# Recognition of a Ricin-Type Domain by an Antibody Fv

The target is a RICIN domain-containing protein from Actinomycetes.

Target sequence: MAAGVLVYSHASGGRCVDIVGDKGKDGSPLEIWDCNGHNWQKWDFRSDGTARSMGLCMDIAWASTENGAVIQLAKCNGGWAQKFKVNSSHDLVNTAIGKCVDVKDTGTANGTRLQLWTCNGQDNQKWSKR

The binder is an antibody Fv of 224 residues, with the starting sequence: VH: EVQLVESGGGLVQPGGSLRLSCAASGFTISDSFIHWVRQAPGKGLEWVASIFAENGITSYADSVKGRFTISADTSKNTAYLQMNSLRAEDTAVYYCARILSYHPHYWGQGTLVTVSS VL: DIQMTQSPSSLSASVGDRVTITCRASQSIGDILAWYQQKPGKAPKLLIYSASSLASGVPSRFSGSRSGTDFTLTISSLQPEDFATYYCQQGVDIRLTFGQGTKVEIK

The two are predicted to dock like this:
Amino acid sequence: MAAGVLVYSHASGGRCVDIVGDKGKDGSPLEIWDCNGHNWQKWDFRSDGTARSMGLCMDIAWASTENGAVIQLAKCNGGWAQKFKVNSSHDLVNTAIGKCVDVKDTGTANGTRLQLWTCNGQDNQKWSKR
Amino acid sequence: EVQLVESGGGLVQPGGSLRLSCAASGFTISDSFIHWVRQAPGKGLEWVASIFAENGITSYADSVKGRFTISADTSKNTAYLQMNSLRAEDTAVYYCARILSYHPHYWGQGTLVTVSS
Amino acid sequence: DIQMTQSPSSLSASVGDRVTITCRASQSIGDILAWYQQKPGKAPKLLIYSASSLASGVPSRFSGSRSGTDFTLTISSLQPEDFATYYCQQGVDIRLTFGQGTKVEIK
């Protein structure tokens, strides 16, 4: 049984951060999906600032700083684009640039992709660990 | 065309202060990291400080913490390095740079800071 | 901090020689490594970014490669204008670190 927590949205009926394709594959986009407790929904928030699932890291694609950047799973590289935490305001934030993991277009459906966006306090940017 | 132009270097006595400017053109600094990197005479390159200008998140090398302050004025598309309590070992050419993970990097021409009695 | 160990610190070579300079990162940095050329009195000039991507205007005799945490800059046939100091730089962390430099001198 793999260690880790589920990360669920405060919007969308509490759906979880999920890896598209349900595999530990470098470059897989992240999405929301009904919480199922499988390894591709379990995240280990490490003391080095990384959030890991299936041996890989939550990552801003191409180390982009721009709103709309893809949030994905990638090989861990120690970089700033892989530093994430859930803060006391329930933001899932990249700590290097202070931007939030955002459910795209305020979508609620299974399969809705995650993106980087300026923190705005809306429920589609609010997350809790379970 | 992306350009970075440093200014504000000069001769200053130990314990003194100096403010460097890094004027950017050809891109908007608000969503970029801007770095200051220095090079003492005859020595290698040493990172000094960085800012993510949109929200003012800063990082500093241990050798300058508490003495230097990096800042940005996005309305002027300009970053600054305020240098206080200057020491002889701060003597260097100071470069500002826009450095990206997967895209070309851009450096200014440098500005010389000399700290001498 | 991520340490970049660059070697050699200097080398002597003749025009036409193949030159190889290496950097080793103290941890995985992916491909987020740059190579610079610097001549006296000038700012560093970017040669390679993203481990192997040639910067605009840089001659094709320059190339970069990676094997794990080992990175290599190669000059396939050294030219008179290539006598300079070369630096590697990791940009994966905000706290940038540079190799100590390799001075390439005429033999």

The site is built mostly from loops. It offers the nonpolar side chains of Trp62, Ala63, Trp80, Ala96 and Ile97, the polar Thr65 and Asn77, and two opposite charges, Glu66 and the strand residue Lys99. Target residues carry no prefix, while H: and L: mark the antibody's heavy and light chains. Numbering is sequential along each chain.

In the starting complex, H:Phe33 lies against Trp80 and Ile97, H:Phe52 against Thr65 and Ile97, and H:Ile57 against Ile97. H:Asn55 hydrogen-bonds to the Ile97 backbone, H:Glu54 forms a salt bridge with Lys99, and H:Tyr102 rests on Trp62 and Ala63. The backbone of H:Asp31 bonds to Thr65, while L:Val92 and L:Ile94 engage Trp80.

Every structure and binding outcome described here comes from computation, not experiment. Each step makes substitutions in the template, the best design so far, and is judged against it.

## 1. L:Ile29Asn and L:Ile94Thr

As far as predicted binding goes, L:Ile29Asn with L:Ile94Thr is strongly detrimental. In the template, L:Ile29 only grazes Asn77, whereas L:Ile94 lies against Trp80. Threonine offers that indole less hydrocarbon surface, which may explain the loss, but the variant yields no reliable complex in which to check. The starting design remains the template.

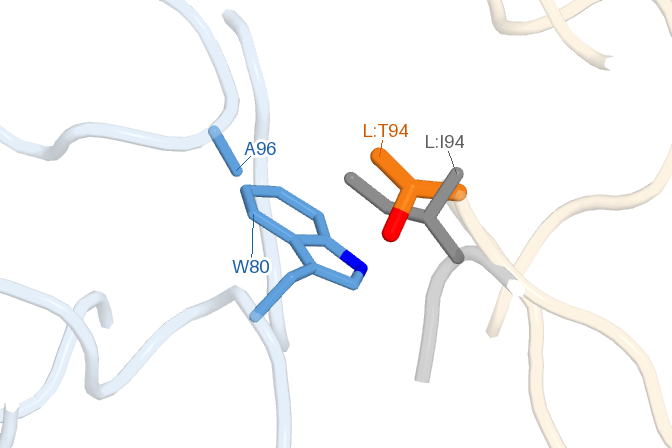
L:Ile94Thr is overlaid on the template pose near Trp80 and Ala96, with the old side chain gray, the new one orange and target residues blue. Each close-up shows one of several predicted models, with close polar atoms joined by dashes; the text counts only contacts that most of the models share.

## 2. H:Asp31Arg, H:Phe33Met and L:Ile29Gln

Per the model, combining H:Asp31Arg, H:Phe33Met and L:Ile29Gln probably lowers affinity for the target. H:Arg31 keeps the backbone bond to Thr65 and reaches Asn67, but trades one like-charge neighbor for another: the aspartate sits near Glu66, the arginine near Lys99. H:Met33 gives up the ring's packing on Trp80 and only brushes Ile97. L:Gln29 stays marginal at Asn77.

The pose shifts, and H:Phe52 gains contact with Lys99. That gain apparently cannot offset the thinner packing, and the template stands.

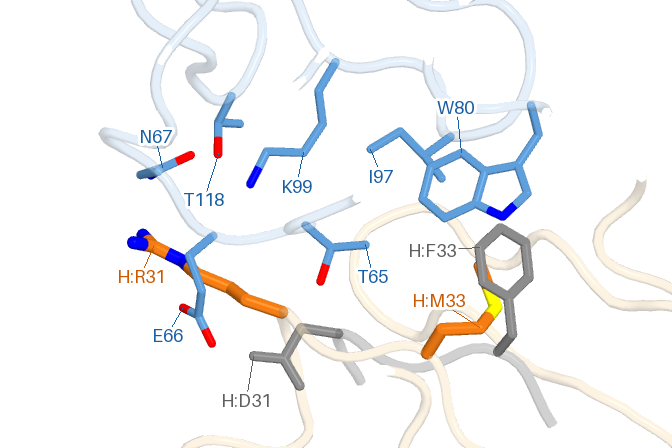
H:Asp31Arg and H:Phe33Met are shown with Thr65, Glu66, Asn67, Trp80, Ile97 and Lys99.

## 3. H:Phe33Met, H:Phe52Tyr and L:Ser28Val

As a variant of the template, the design with H:Phe33Met, H:Phe52Tyr and L:Ser28Val is a much weaker predicted binder. L:Ser28 merely skirts Cys76, Asn77 and Gly78, but both phenylalanines cover Ile97. Removing one ring and adding a hydroxyl to the other may disturb that cover, although the new contacts cannot be assigned. The variant is dropped.

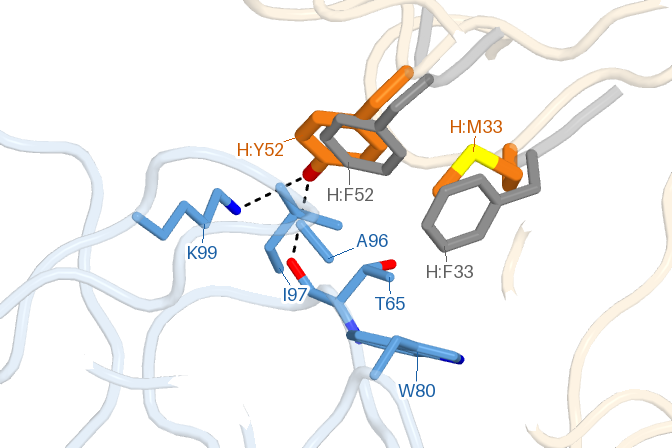
H:Phe52Tyr and H:Phe33Met are shown with Thr65, Trp80, Ala96, Ile97 and Lys99.

## 4. H:Asp31Ile, H:Phe52His and L:Gly30Ala

For modelled binding, the set H:Asp31Ile, H:Phe52His and L:Gly30Ala is highly detrimental and is not kept. The Fv has no dependable placement. In the template, H:Asp31 lies beside Thr65 and Glu66, and L:Gly30 scarcely meets Asn77. Isoleucine brings hydrocarbon to a polar spot, while histidine brings polarity to Ile97, so either mismatch could contribute.

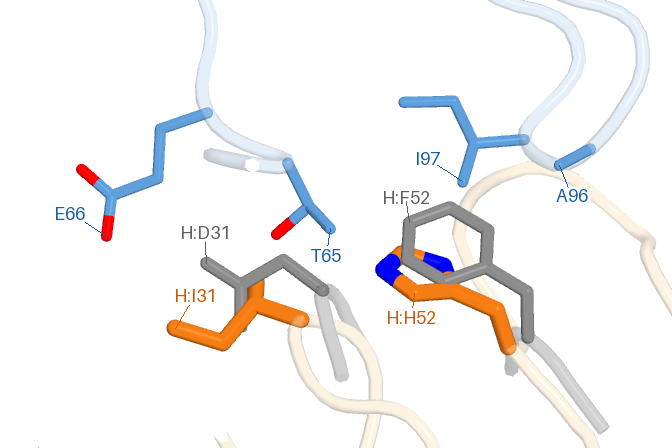
H:Phe52His and H:Asp31Ile are overlaid on the template pose near Thr65, Glu66 and Ile97.

## 5. H:Ile57Leu and L:Ile94Met

According to the model, H:Ile57Leu with L:Ile94Met probably lowers affinity sharply. The original isoleucines rest on Ile97 and Trp80, respectively. Both replacements remain nonpolar, which suggests that shape matters as well as hydrophobicity. With no trustworthy complex, neither can be singled out, and the template is unchanged.

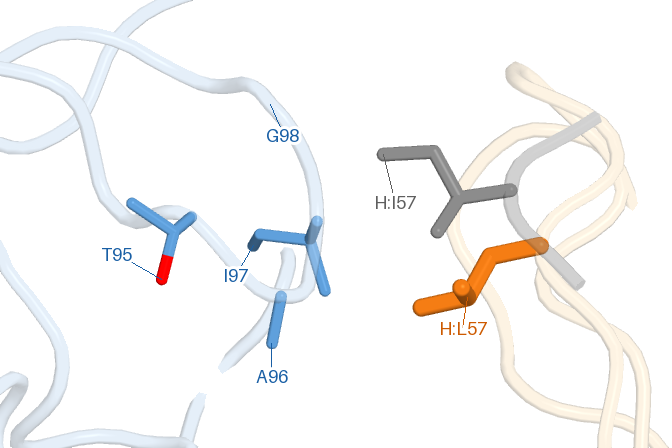
H:Ile57Leu is shown beside Thr95, Ala96, Ile97 and Gly98.

## 6. H:Asp31Ser and L:Val92Ala

Relative to the template, the variant with H:Asp31Ser and L:Val92Ala is a stronger predicted binder. H:Ser31 retains the backbone bond to Thr65 without placing a negative charge near Glu66. L:Ala92 loses the valine's packing on Asn77 and Gly79 but preserves the backbone-to-backbone hydrogen bond with Trp80. Elsewhere, H:Tyr102 gains a hydrogen bond to Asn77.

Relief of repulsion and extra room around Asn77 are both plausible causes. The pair is carried forward as the new template.

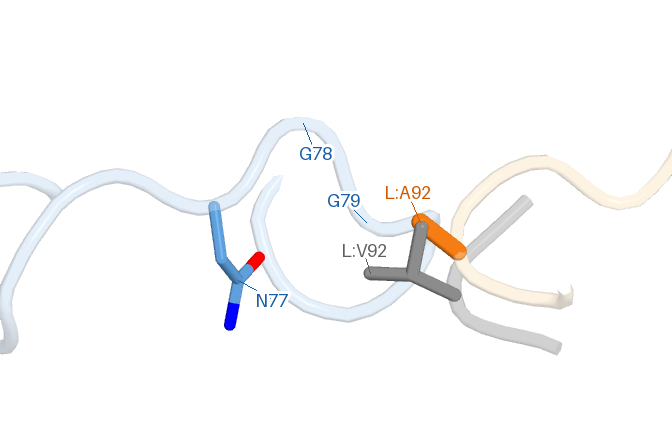
L:Val92Ala is shown beside Asn77, Gly78 and Gly79.

## 7. H:Phe52Trp, L:Ile29Thr and L:Gly30Arg

As far as computed binding goes, the combination of H:Phe52Trp, L:Ile29Thr and L:Gly30Arg is strongly detrimental. Tryptophan may be too large for the phenylalanine's place against Thr65 and Ile97. Both light-chain positions originally just graze Asn77, and arginine adds bulk and charge where there is no side chain. No credible pose emerges to distinguish these explanations, and the template stays.

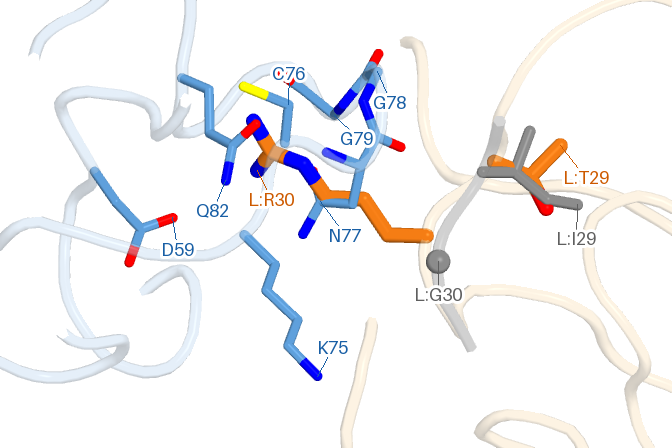
L:Gly30Arg and L:Ile29Thr are overlaid on the template pose near Asp59, Lys75, Asn77 and Gln82.

## 8. H:Phe33Trp and L:Ile29Leu

Per the model, H:Phe33Trp with L:Ile29Leu probably lowers affinity. In the current template, H:Phe33 spans Trp80, Ala96 and Ile97, but tryptophan keeps only Ile97. L:Leu29 is as peripheral to Asn77 as the isoleucine. A poorer fit of the larger ring therefore seems the likelier cause. Neither substitution is retained.

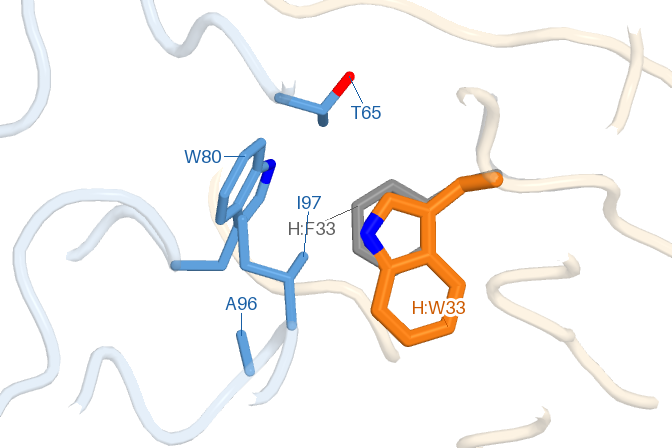
H:Phe33Trp is shown among Thr65, Trp80, Ala96 and Ile97.

## 9. H:Ser31Ala, H:Phe33Tyr and H:Phe52Tyr

As a variant of the template, the design with H:Ser31Ala, H:Phe33Tyr and H:Phe52Tyr is expected to bind far more weakly. Its geometry is unresolved. Alanine could in principle keep the backbone bond to Thr65, so suspicion falls on the hydroxyls added around Ile97: burying a hydroxyl without a partner is costly. The template is retained.

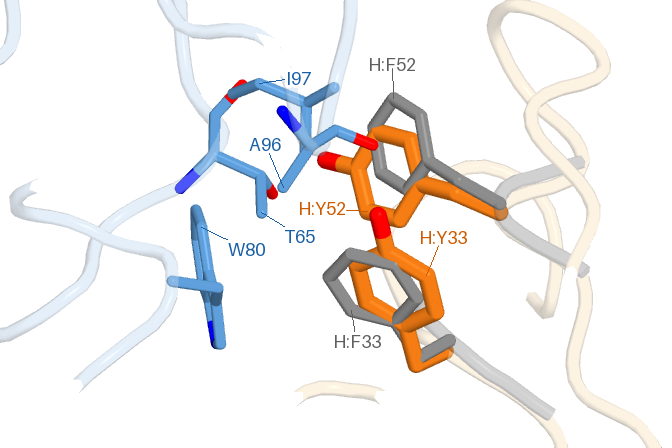
H:Phe33Tyr and H:Phe52Tyr are overlaid on the template pose near Thr65, Trp80 and Ile97.

## 10. H:Ser101Arg, H:Tyr102Ile and L:Ala92Pro

For predicted binding, the set H:Ser101Arg, H:Tyr102Ile and L:Ala92Pro is severely detrimental and is discarded. The complex is uncertain, but each change carries a chemical risk. Arginine adds bulk where serine skims Ala63 and Trp80. Isoleucine removes the ring that rests on Trp62 and Ala63, and its side chain cannot hydrogen-bond to Asn77. Proline lacks an amide hydrogen and constrains the backbone that bonds to Trp80.

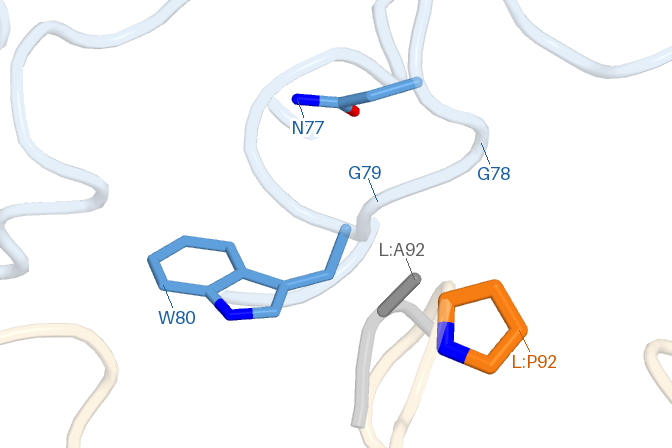
L:Ala92Pro is shown beside Asn77, Gly78, Gly79 and Trp80.

## 11. H:Glu54Trp, L:Ala92Met and L:Asp93Asn

In the model, combining H:Glu54Trp, L:Ala92Met and L:Asp93Asn probably reduces affinity greatly. H:Glu54 both lies against Lys99 and pairs with its charge, a salt bridge that tryptophan cannot form. Methionine may also crowd the backbone bond to Trp80, while L:Asp93 hardly reaches Gly78. No reliable structure confirms these readings, and the template holds.

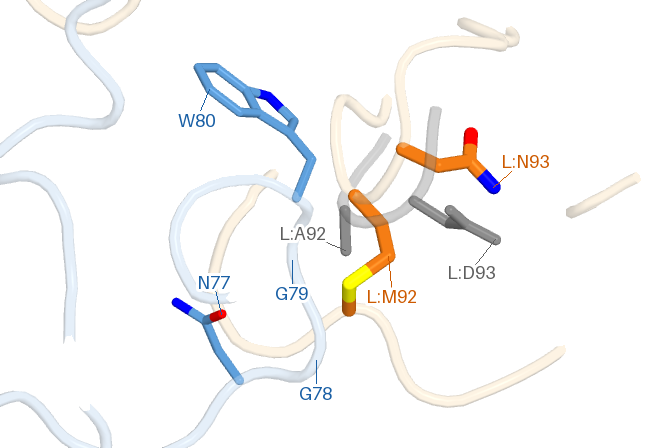
L:Ala92Met and L:Asp93Asn are shown with Asn77, Gly78, Gly79 and Trp80.

## 12. H:Ser31Arg and H:Phe52Asp

Compared with the template, the variant with H:Ser31Arg and H:Phe52Asp is a far weaker predicted binder. It finds no well-defined pose and is set aside. Aspartate replaces the ring on Thr65 and Ile97 with a short, charged group that is expensive to bury. Arginine may also approach the like charge of Lys99, as in step 2.

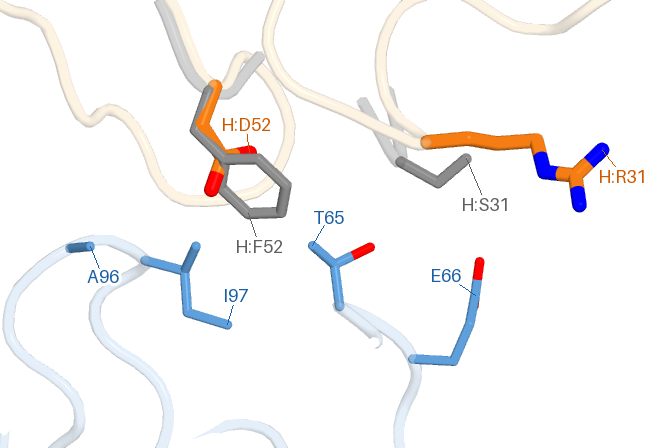
H:Ser31Arg and H:Phe52Asp are overlaid on the template pose near Thr65, Glu66 and Ile97.

## 13. H:Phe33Leu, L:Gly30Ser and L:Ile32Leu

As far as modelled binding goes, the combination of H:Phe33Leu, L:Gly30Ser and L:Ile32Leu is strongly detrimental. H:Leu33 keeps Trp80 and Ile97 but loses Ala96. L:Ser30 now presses against Asn77, L:Leu32 remains at that residue's fringe, and the hydrogen bond from H:Tyr102 to Asn77 disappears. These modest changes do not readily explain so large a loss. The template is unchanged.

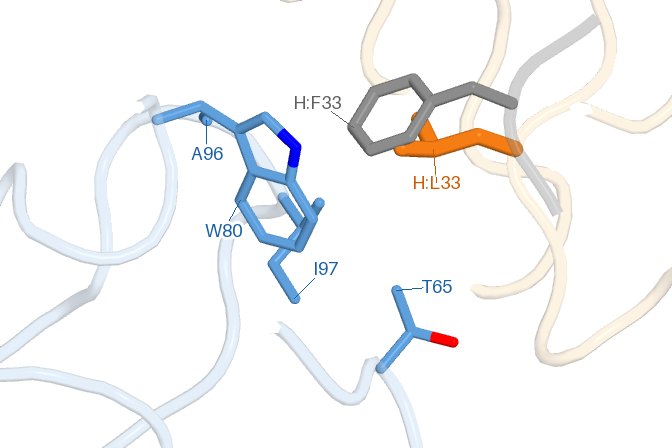
H:Phe33Leu is shown among Thr65, Trp80, Ala96 and Ile97.

## 14. H:Phe33Leu, H:Pro104Leu and L:Ala55Gln

Per the model, combining H:Phe33Leu, H:Pro104Leu and L:Ala55Gln probably boosts affinity. H:Leu33 holds Trp80 and Ile97 and exchanges Ala96 for Thr65. Neither of the other positions steadily touches the target, before or after, yet the contacts of the third heavy-chain loop rearrange. H:Ser101 gains a hydrogen bond to the Trp62 backbone, and H:Tyr102 leaves Trp62 and Asn77 to lie against Gly79 and Trp80.

Since H:Phe33Leu also appears in step 13, the opposite outcomes point to its companions. Removing the proline may let the loop settle differently, although no variant isolates that effect. All three substitutions enter the template.

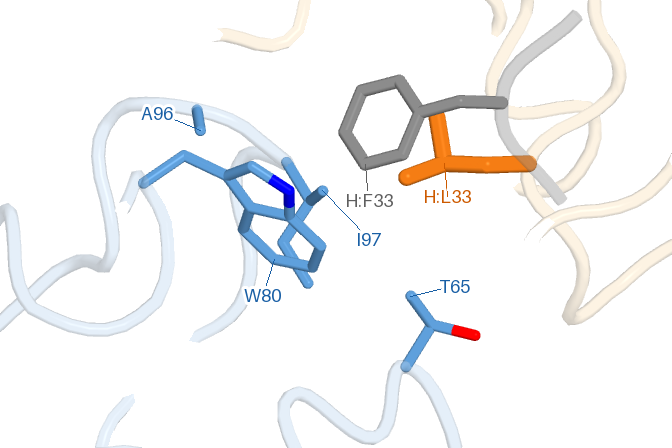
H:Phe33Leu is shown in this variant with Thr65, Trp80, Ala96 and Ile97.

## 15. H:Ser30Arg, H:Ile99Leu and L:Ile94Leu

As a variant of the template, the design with H:Ser30Arg, H:Ile99Leu and L:Ile94Leu is a stronger predicted binder. L:Leu94 covers Trp80 and Ala96, just as the isoleucine does. H:Leu99 comes into glancing contact with Trp80, and H:Arg30, like the serine, has no persistent partner. A subtly better fit around Trp80 is possible, but the contacts leave the gain largely unexplained. This variant becomes the template.

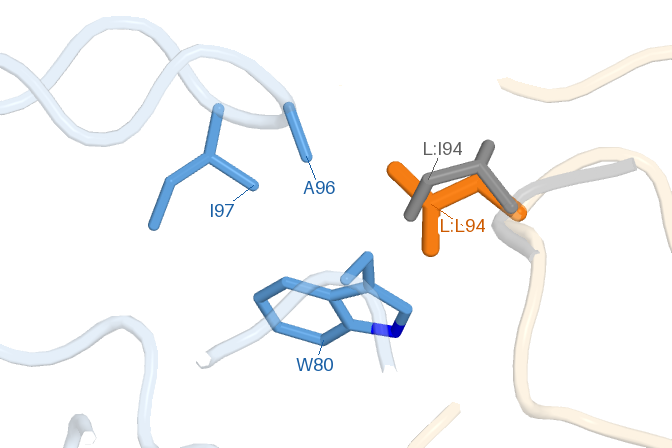
L:Ile94Leu is shown beside Trp80, Ala96 and Ile97.

## 16. H:Tyr102Met, L:Gly91Met and L:Ala92Ile

For computed binding, the set H:Tyr102Met, L:Gly91Met and L:Ala92Ile is highly detrimental. In the template, H:Tyr102 lies across Ala63, Gly79, Trp80 and Ala81 and hydrogen-bonds to the Ala81 backbone. Its replacement rests only on Trp62. L:Met91 grazes Trp80 as glycine does, while L:Ile92 keeps its backbone bond and adds contact with Gly78.

Elsewhere, H:Leu33 loses Ile97 and L:Leu94 loses Ala96. A new salt bridge between H:Arg98 and Glu66 apparently cannot compensate, and the variant is dropped.

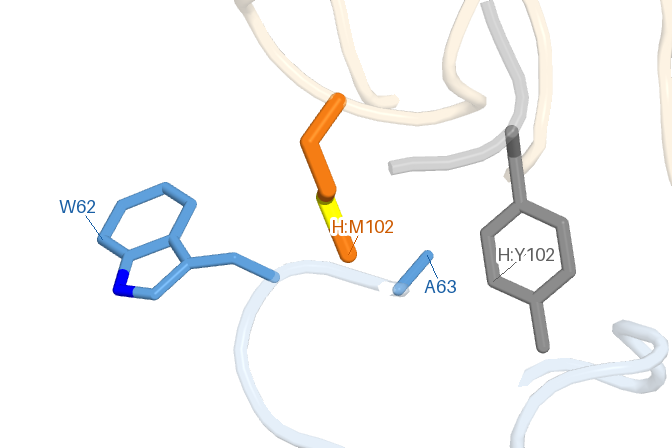
H:Tyr102Met is shown near Trp62 and Ala63, with the template overlaid on the variant's pose.

## 17. H:Ser31Leu, H:Glu54Arg and L:Gly91Ala

According to the model, combining H:Ser31Leu, H:Glu54Arg and L:Gly91Ala probably lowers affinity steeply. In this template, H:Ser31 hydrogen-bonds to Glu66 as well as Thr65, and H:Glu54 supplements its Lys99 salt bridge with a hydrogen bond to Thr118. Leucine lacks the serine hydroxyl, arginine would confront Lys99 with a like charge, and alanine adds a methyl near Trp80. The lost polar pairings are plausible causes, though the variant cannot be reliably placed. The template stands.

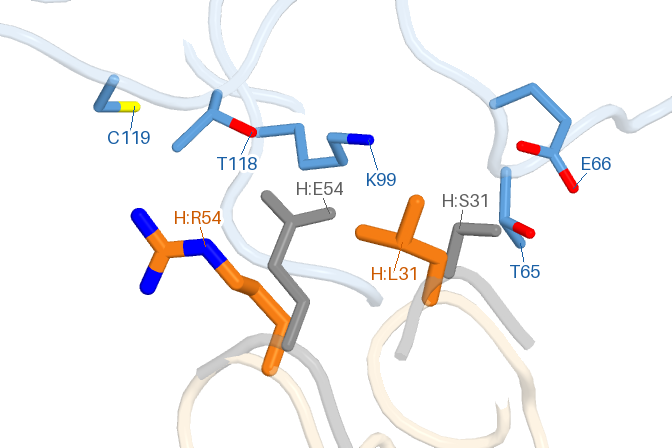
H:Glu54Arg and H:Ser31Leu are shown with Thr65, Glu66, Lys99 and Thr118.

## The resulting design

The best design is that of step 15, predicted to bind far better than the start and modelled with a confident interface. It carries H:Ser30Arg, H:Asp31Ser, H:Phe33Leu, H:Ile99Leu, H:Pro104Leu, L:Ala55Gln, L:Val92Ala and L:Ile94Leu.

Final sequence: VH: EVQLVESGGGLVQPGGSLRLSCAASGFTIRSSLIHWVRQAPGKGLEWVASIFAENGITSYADSVKGRFTISADTSKNTAYLQMNSLRAEDTAVYYCARLLSYHLHYWGQGTLVTVSS VL: DIQMTQSPSSLSASVGDRVTITCRASQSIGDILAWYQQKPGKAPKLLIYSASSLQSGVPSRFSGSRSGTDFTLTISSLQPEDFATYYCQQGADLRLTFGQGTKVEIK

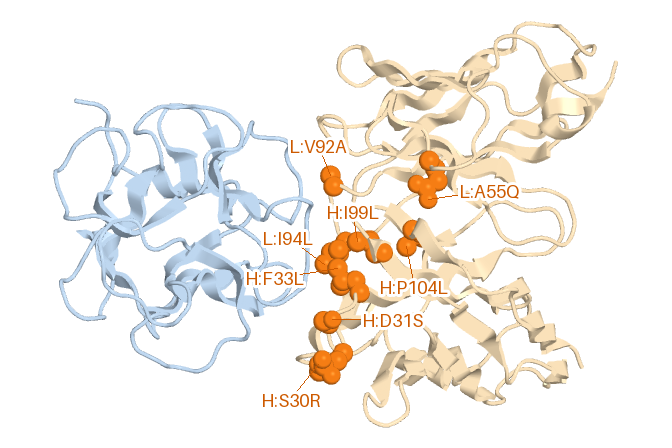
The final complex is shown with the target pale blue, the binder pale orange and side chains that differ from the start as orange spheres.

## What the target wants from a binder

The predictions favor well-fitted nonpolar cover for Trp80 and Ile97, supplied by H:Leu33, H:Phe52, H:Ile57 and L:Leu94. They also favor an aromatic residue able to hydrogen-bond, H:Tyr102, across Gly79 to Ala81.

Around this core, the preferred design has a small, neutral H:Ser31 beside Thr65 and Glu66, and an acidic H:Glu54 facing Lys99 and Thr118. The polar H:Asn55 and H:Ser101 bond to the target backbone, a compact L:Ala92 pairs its backbone with that of Trp80, and L:Ile32 rests on Asn77.

The predictions disfavor variants with charge or bulk at H:31, polar or larger replacements for H:Phe52, loss of the H:Glu54 charge or H:Tyr102 ring, and proline or large side chains at L:92. Variants with methionine, tyrosine or tryptophan at H:33, or threonine or methionine at L:94, also fare poorly. Because every step changes several residues, these preferences are inferred from combinations and may depend on the surrounding loops.